A nanobody against a NUMOD4 motif-containing HNH endonuclease

The surface this nanobody covered was a short, continuous stretch of strand and loop, where greasy side chains sat among charged ones. It belonged to a NUMOD4 motif-containing HNH endonuclease from Lactobacillaceae, and the sequence used may be just one domain of that protein.

The target: MIEQWKNITGFAGRYQVSSFGRVRSLDMFVNGKVRHGKILTNRSRSDGYQDVLLSYNGKQYRQKVHRLVAQAFVVNPDGLKEVNHKDEDKTNNAVENLEWCTRKYNNAYHGLLSRREPSVNIRVKALFNDKQK

The starting nanobody, a VHH of 116 residues: QVQLQESGGGLVQPGGSLRLSCAASGDVPSISSVGWYRQSPGKQRELVATITSTGSTYHVYSVKGRFTISRENAKNAWYLQMNSLKPEDTGVYYCHAHTWYEEESWGQGTQVTVSS

Backbone model:
């Protein structure tokens, strides 16, 4: 797979997120000097999700990486509010592992059933069709 | 690791033009920006122009309007178009790359001589 990069909205083109779940800052010109861009460190949270620290207008914003990836790369025609990790690994933020879903679906997928074997997750998906995700 | 190879230098009369090329190989997707630097005899290496991954450019005052940095993604190549050349532009021109991992690579340099 070829890693693709897209701008993160709301940060004036200063940051991009990749289809592999990486986040980078872009180069900036400041007083005739180049401030070089770089890959940012994804920080693991106590709830298992990863976030990054982005800056805009002198303020810092923590942004969850899986949401950045889904917003950039996963179509959301139904306006669903949550993003599910299909393999239940919250550190795997590759686009293929992400889907938009409802809170009800996400809780059923991860909360009450997340410690079960993969066949149980297949049964959770069978209880919901694509429109109910 | 990124390797850079420059070409296009040479001897040219004042007012003439040259186009420098920088071909990249190795981990080219890791490159975040490319710049051209030059070094005149007895002087330190100085920045000439930079192009970012988004295509934004910066040119130092002494070359603004005369030199243009550009890139060609399909060929993993960067260029410095040098017009209206002056004797003070004489020097060794180096291609330089930064990576998203805060690493740097330099080319071998190519000589540009502007003389009658």

Numbering runs sequentially along each chain and follows no antibody scheme. On the target, the strands supplied R22, R24, S25, M28, F29 and V34, and the loops supplied L26, D27, H36, G37, K38 and I39. The binder's CDR1 lay by the target's D27 and H36, its CDR2 around the target's F29, and its CDR3 along the target's arginines and the loop from H36 to I39.

All structures and outcomes here came from computation, and none was measured in an experiment. Every swap was made in the binder, and each mutant was compared with the baseline, meaning the best design up to that point.

1. With Y58->H + W100->F, the binder was predicted to grip the target better. In CDR2, the histidine kept the tyrosine's packing against the target's F29 and G32 and added a hydrogen bond to the G32 backbone. In CDR3, phenylalanine did what tryptophan had done: it nestled among the target's R24, L26, G37, K38 and I39, with a main-chain hydrogen bond to I39. Elsewhere, the binder's S32 gained a hydrogen bond to the target's D27, while its T50 lost touch with the target's V34. Because the swaps came together, neither could claim the gain alone. Both went into the baseline.

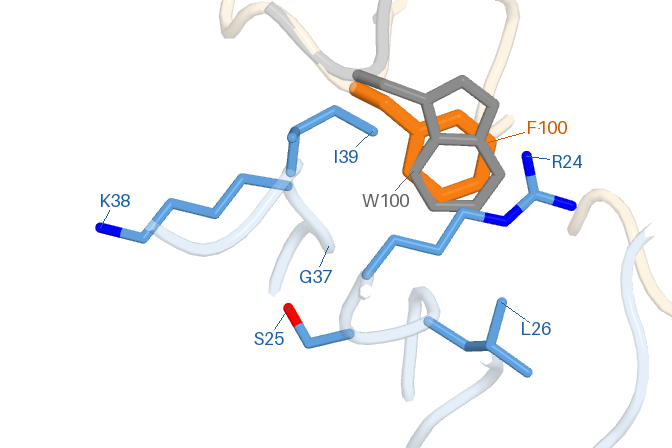
W100->F beside target residues R24, L26 and G37 to I39, with the old side chain in gray, the new one in orange and the target's residues in blue. In every panel, a dashed line is a polar contact in that particular model; the text counts only contacts that most of the models share.

2. Our model suggested that E102->Y severely hindered recognition of the target. This CDR3 glutamate had rested against the target's K38, and with tyrosine there, no reliable complex emerged. An acid is a natural neighbor for a lysine, so losing the charge or adding a bulky ring may have been the trouble, although the modelled contact had been packing and not a salt bridge. The glutamate stayed.

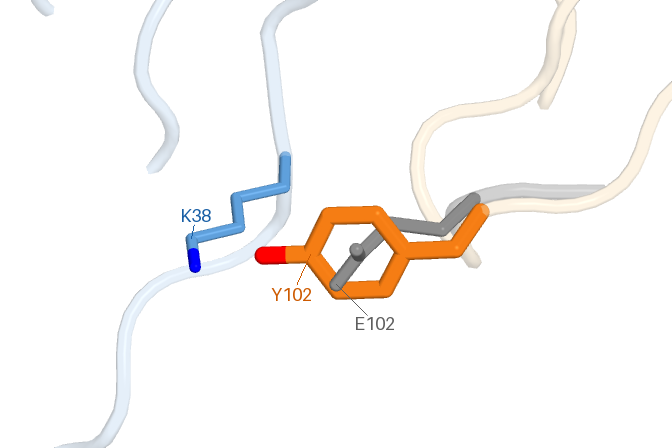
E102->Y next to the target's K38, with the mutant overlaid on the baseline's pose.

3. The T50->L mutant was expected to bind the target more avidly than the baseline. Threonine at this CDR2 position had reached only the target's F29, whereas leucine reached both F29 and V34. Those are nonpolar side chains, and a longer, purely hydrocarbon partner probably filled the space beside them better than a short one bearing a hydroxyl. Leucine was carried forward.

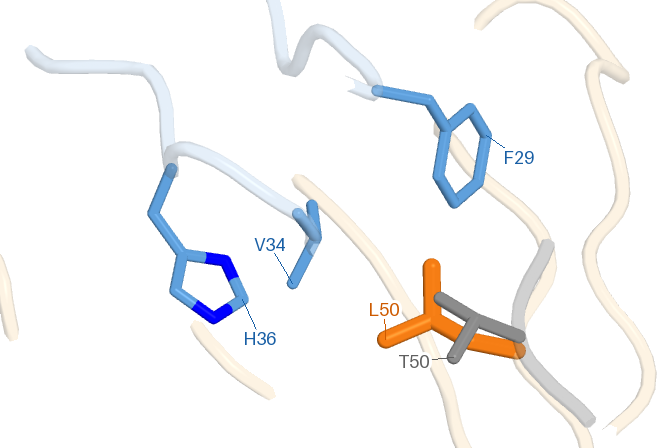
T50->L with the target's F29, V34 and H36.

4. Carrying T52->S, the modelled complex appeared less stable than the baseline. The CDR2 threonine had leaned on the target's D27 and F29, and serine held on to D27 alone. These two amino acids differ by just a methyl group, so that small piece of nonpolar surface was probably what had met the F29 ring. The swap was dropped.

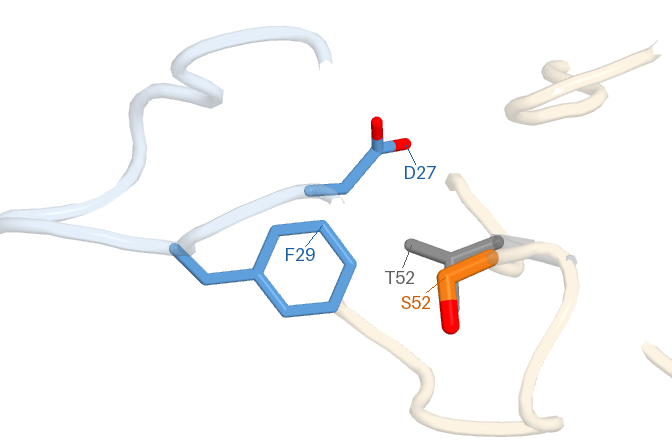
T52->S with the target's D27 and F29.

5. With S32->R, the binder was predicted to grip the target far worse. Serine here in CDR1 had made a hydrogen bond to the target's D27. You might expect an arginine to pair well with that aspartate, but the mutant found no convincing way to sit on the target. Perhaps a long side chain had no room where a short one had already reached. The baseline kept its serine.

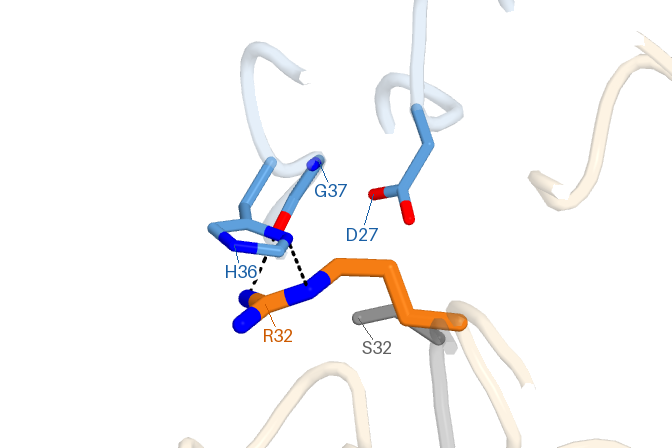
S32->R near the target's D27, H36 and G37.

6. Our model suggested that S32->K also greatly hindered recognition. Lysine offered the target's D27 a positive charge on a slimmer side chain, in place of the serine's hydrogen bond, and again no trustworthy arrangement was found. Together, the two mutants suggested that this part of CDR1 could not accommodate a long basic residue, even with an acid close by. Lysine was set aside too.

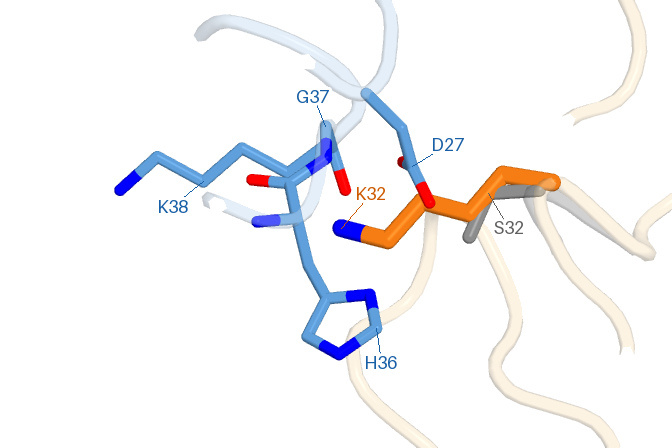
S32->K near the target's D27 and H36 to K38, with the mutant overlaid on the baseline's pose.

7. The F100->K mutant was expected to bind much less avidly than the baseline. The CDR3 phenylalanine had lain among the target's R24, L26, G37, K38 and I39, and with lysine the binder's placement became uncertain. Consider what lines that site: hydrocarbon side chains and basic ones. A flat ring can lie against both kinds, whereas lysine presumably gave up that packing and brought a positive charge near R24 and K38. Phenylalanine remained.

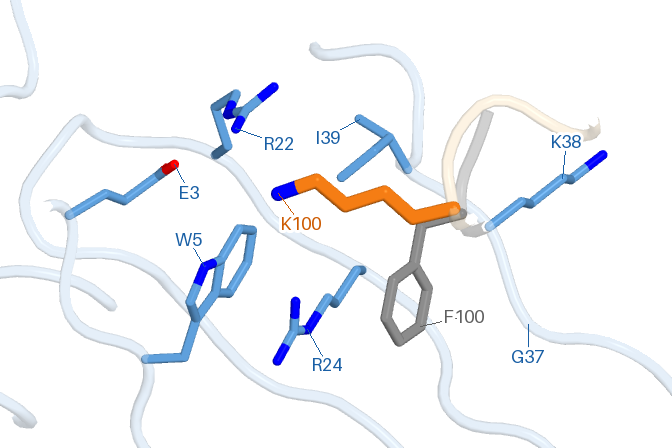
F100->K among target residues including R22, R24, K38 and I39, with the mutant overlaid on the baseline's pose.

8. Carrying T57->I, the modelled complex appeared about as stable as the baseline. This CDR2 residue only grazed the target's F29, before the swap and after it. Making a side chain greasier apparently bought little when it had so little of the target to cover. The baseline was left as it was.

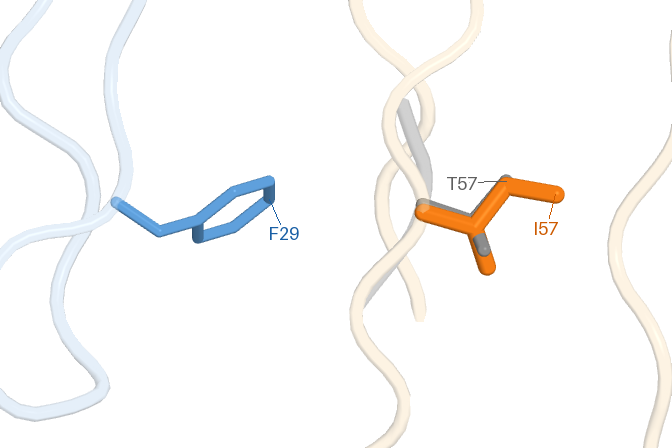
T57->I and the target's F29.

9. With H58->Y + H98->R, the binder was predicted to grip the target worse. In the current baseline, the CDR2 histidine touched only the target's F29. Tyrosine kept that contact, and also packed against the target's G32 and hydrogen-bonded to its backbone. In CDR3, arginine lay against the target's H36, as histidine had. So the mutant made more contacts and still lost ground, which the contacts themselves did not explain. Neither swap could be singled out, and neither was kept.

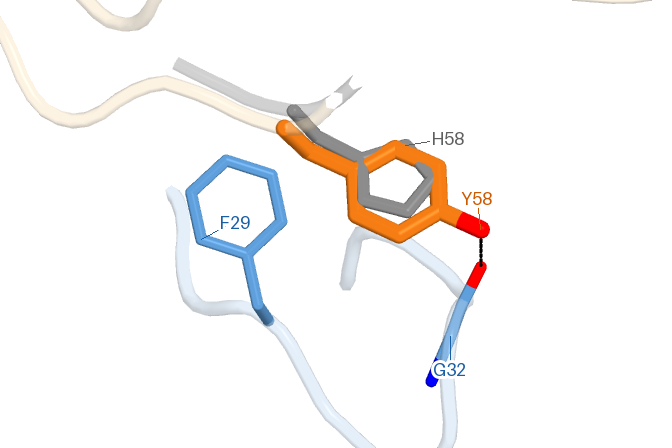
H58->Y with the target's F29 and G32.

10. Our model suggested that S53->G + F100->A strongly hindered recognition. In CDR2, the serine had just brushed the target's L26, and glycine made no lasting contact. In CDR3, alanine gave up most of the ring's contacts, including the main-chain bond to the target's I39, and met only the target's W5 and R24 as the whole binder shifted. CDR1 picked up hydrogen bonds to the target's R24 and D27 backbone, but the binder's T52 left the target's F29, its Y101 lost the bond to the target's R22, and its E102 parted from the target's K38. Losing the ring as an anchor seemed the likelier cause, though the glycine may have contributed. Both swaps were discarded.

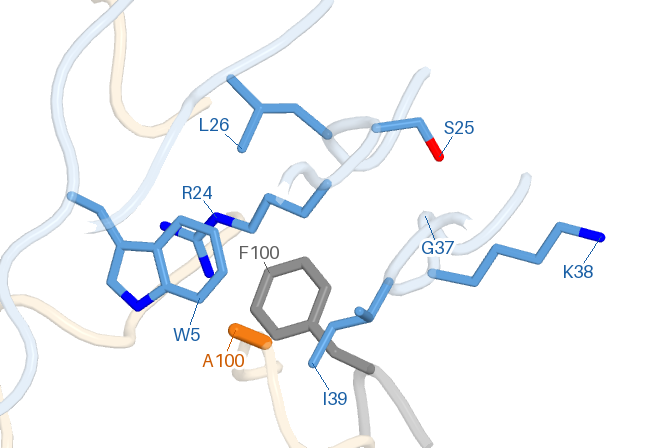
F100->A among target residues including W5, R24, L26, K38 and I39.

11. The T52->F mutant was expected to bind more avidly than the baseline. Where threonine had met the target's D27 and F29, phenylalanine spread across D27, M28, F29 and V34. The binder's neighboring L50 lost its packing on the target's V34, as though the ring had taken over that job. From serine to threonine to phenylalanine, then, more nonpolar surface went with a better prediction, probably because it covered more of this greasy patch. F52 joined the baseline.

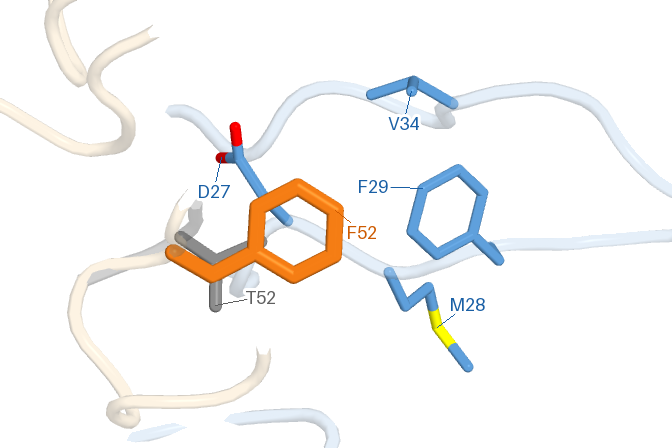
T52->F with the target's D27, M28, F29 and V34.

12. Carrying L50->Y + H98->K, the modelled complex appeared far less stable than the baseline. The CDR2 leucine by now only skimmed the target's F29 and V34, and tyrosine instead pressed on the target's V34 and H36. In CDR3, lysine still lay against that H36, but lacked the hydrogen bond that histidine made to it in this baseline. The tyrosine may have crowded the site, the lost bond may have mattered, or both. Neither swap was retained.

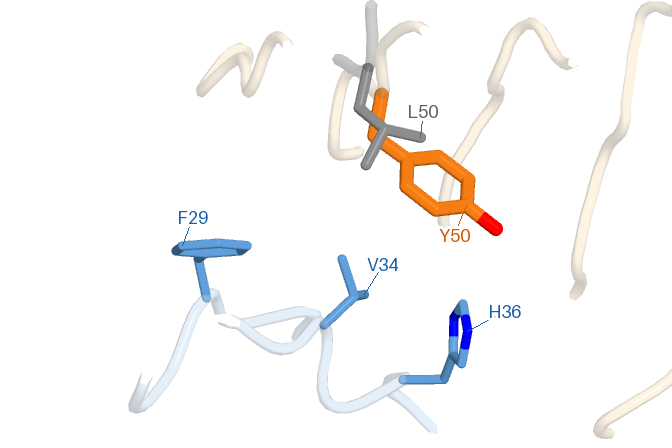
L50->Y with the target's F29, V34 and H36.

13. With F100->L, the binder was predicted to grip the target far worse. Leucine kept this CDR3 position hydrophobic and uncharged, yet no dependable complex replaced the one built around the ring. Greasiness alone did not seem to be enough. The site between the target's R24, L26 and G37 to I39 appeared to need a broad, flat aromatic face, such as phenylalanine and tryptophan had both provided. The ring stayed.

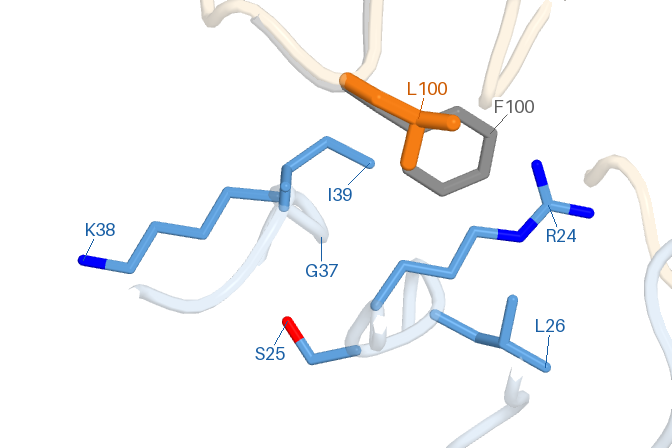
F100->L beside the target's R24, L26 and G37 to I39, with the mutant in orange.

14. Our model suggested that H58->Y + F100->W hindered recognition. These swaps restored the starting residues, and locally little changed: tyrosine lay on the target's F29 as histidine had, and tryptophan reproduced the phenylalanine's contacts. The differences were elsewhere. The binder's L50 regained its packing on the target's V34, but its S32 and S33 both lost their hydrogen bonds to the target's D27. The larger rings may have nudged CDR1 out of position, though we could not tell which was responsible. H58 and F100 were kept.

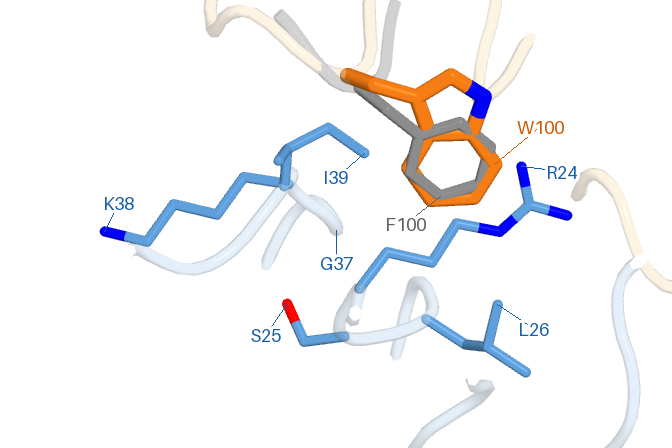
F100->W beside the target's R24, L26 and G37 to I39.

15. The S32->G + S56->Y mutant was expected to bind more avidly than the baseline. In CDR1, glycine gave up the serine's hydrogen bond to the target's D27 and made only glancing contact. In CDR2, tyrosine settled against the target's F29, where serine had made no consistent contact with the target. The new ring-against-ring packing was an appealing explanation, but glycine might also have eased a tight spot, and the two were never separated. Either way, the bond from position 32 appeared dispensable. Both swaps entered the baseline.

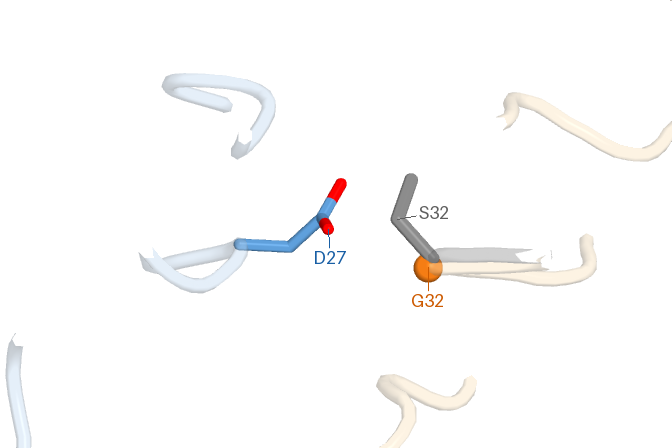
S32->G next to the target's D27.

16. Carrying F52->A + S53->D, the modelled complex appeared much less stable than the baseline. Both positions lay in CDR2. Alanine abandoned the ring's spread over the target's D27, M28, F29 and V34, leaving only a faint touch on D27. Aspartate traded the serine's light contact with the target's L26 for a salt bridge to the target's R24, and the binder's S33 gained a hydrogen bond to the target's H36. Given the earlier mutants at position 52, the likely reading was that these polar gains could not repay the lost packing, although the aspartate was never tried alone. Both swaps were dropped.

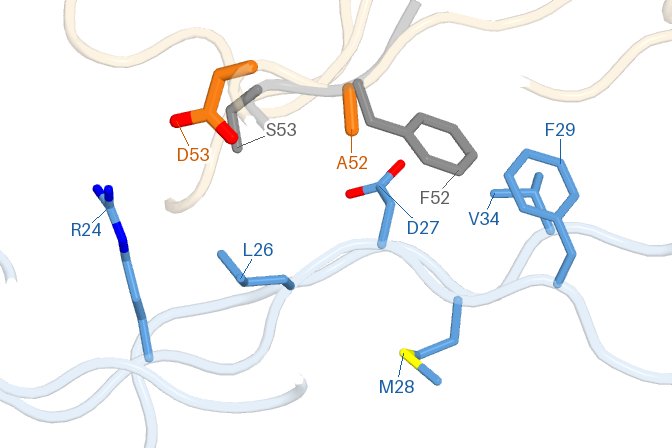
F52->A + S53->D with the target's R24, L26, D27, M28, F29 and V34.

The best design overall was mutant 15, which differed from the start by S32->G + T50->L + T52->F + S56->Y + Y58->H + W100->F. It was predicted to bind far better than the starting nanobody, and its interface was modelled with confidence.

Its sequence: QVQLQESGGGLVQPGGSLRLSCAASGDVPSIGSVGWYRQSPGKQRELVALIFSTGYTHHVYSVKGRFTISRENAKNAWYLQMNSLKPEDTGVYYCHAHTFYEEESWGQGTQVTVSS

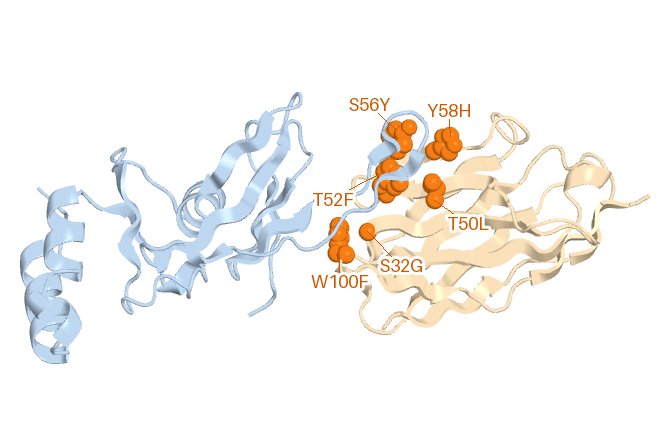
The whole final complex, with the target in pale blue, the binder in pale orange and the side chains that differ from the start as orange spheres.

So what did this target want from a binder? Above all, the predictions favored two aromatic anchors. One was at binder position 100, among the target's R24, L26 and G37 to I39, with its main chain bonded to I39. Phenylalanine served in the best design, and tryptophan made the same contacts. The other was a phenylalanine at binder position 52, covering the target's D27, M28, F29 and V34.

Around those anchors, the predictions favored surrounding the target's F29 with the binder's L50, Y56 and H58, while binder position 57 made little difference. They favored a small residue at binder position 32 and glutamate at 102, beside the target's K38. The best design also kept S33 bonded to the target's D27, T54 against its L26, H98 against its H36 and Y101 bonded to its R22, though none of these was swapped on its own.

The predictions argued against a non-aromatic residue at binder position 100, a smaller side chain at 52, a long basic one at 32 and tyrosine at 102. Arginine or lysine at 98 and tyrosine at 50 also deserved caution, though each appeared only alongside another swap. On this surface, the predictions tended to favor well-placed rings and nonpolar packing over an added charge.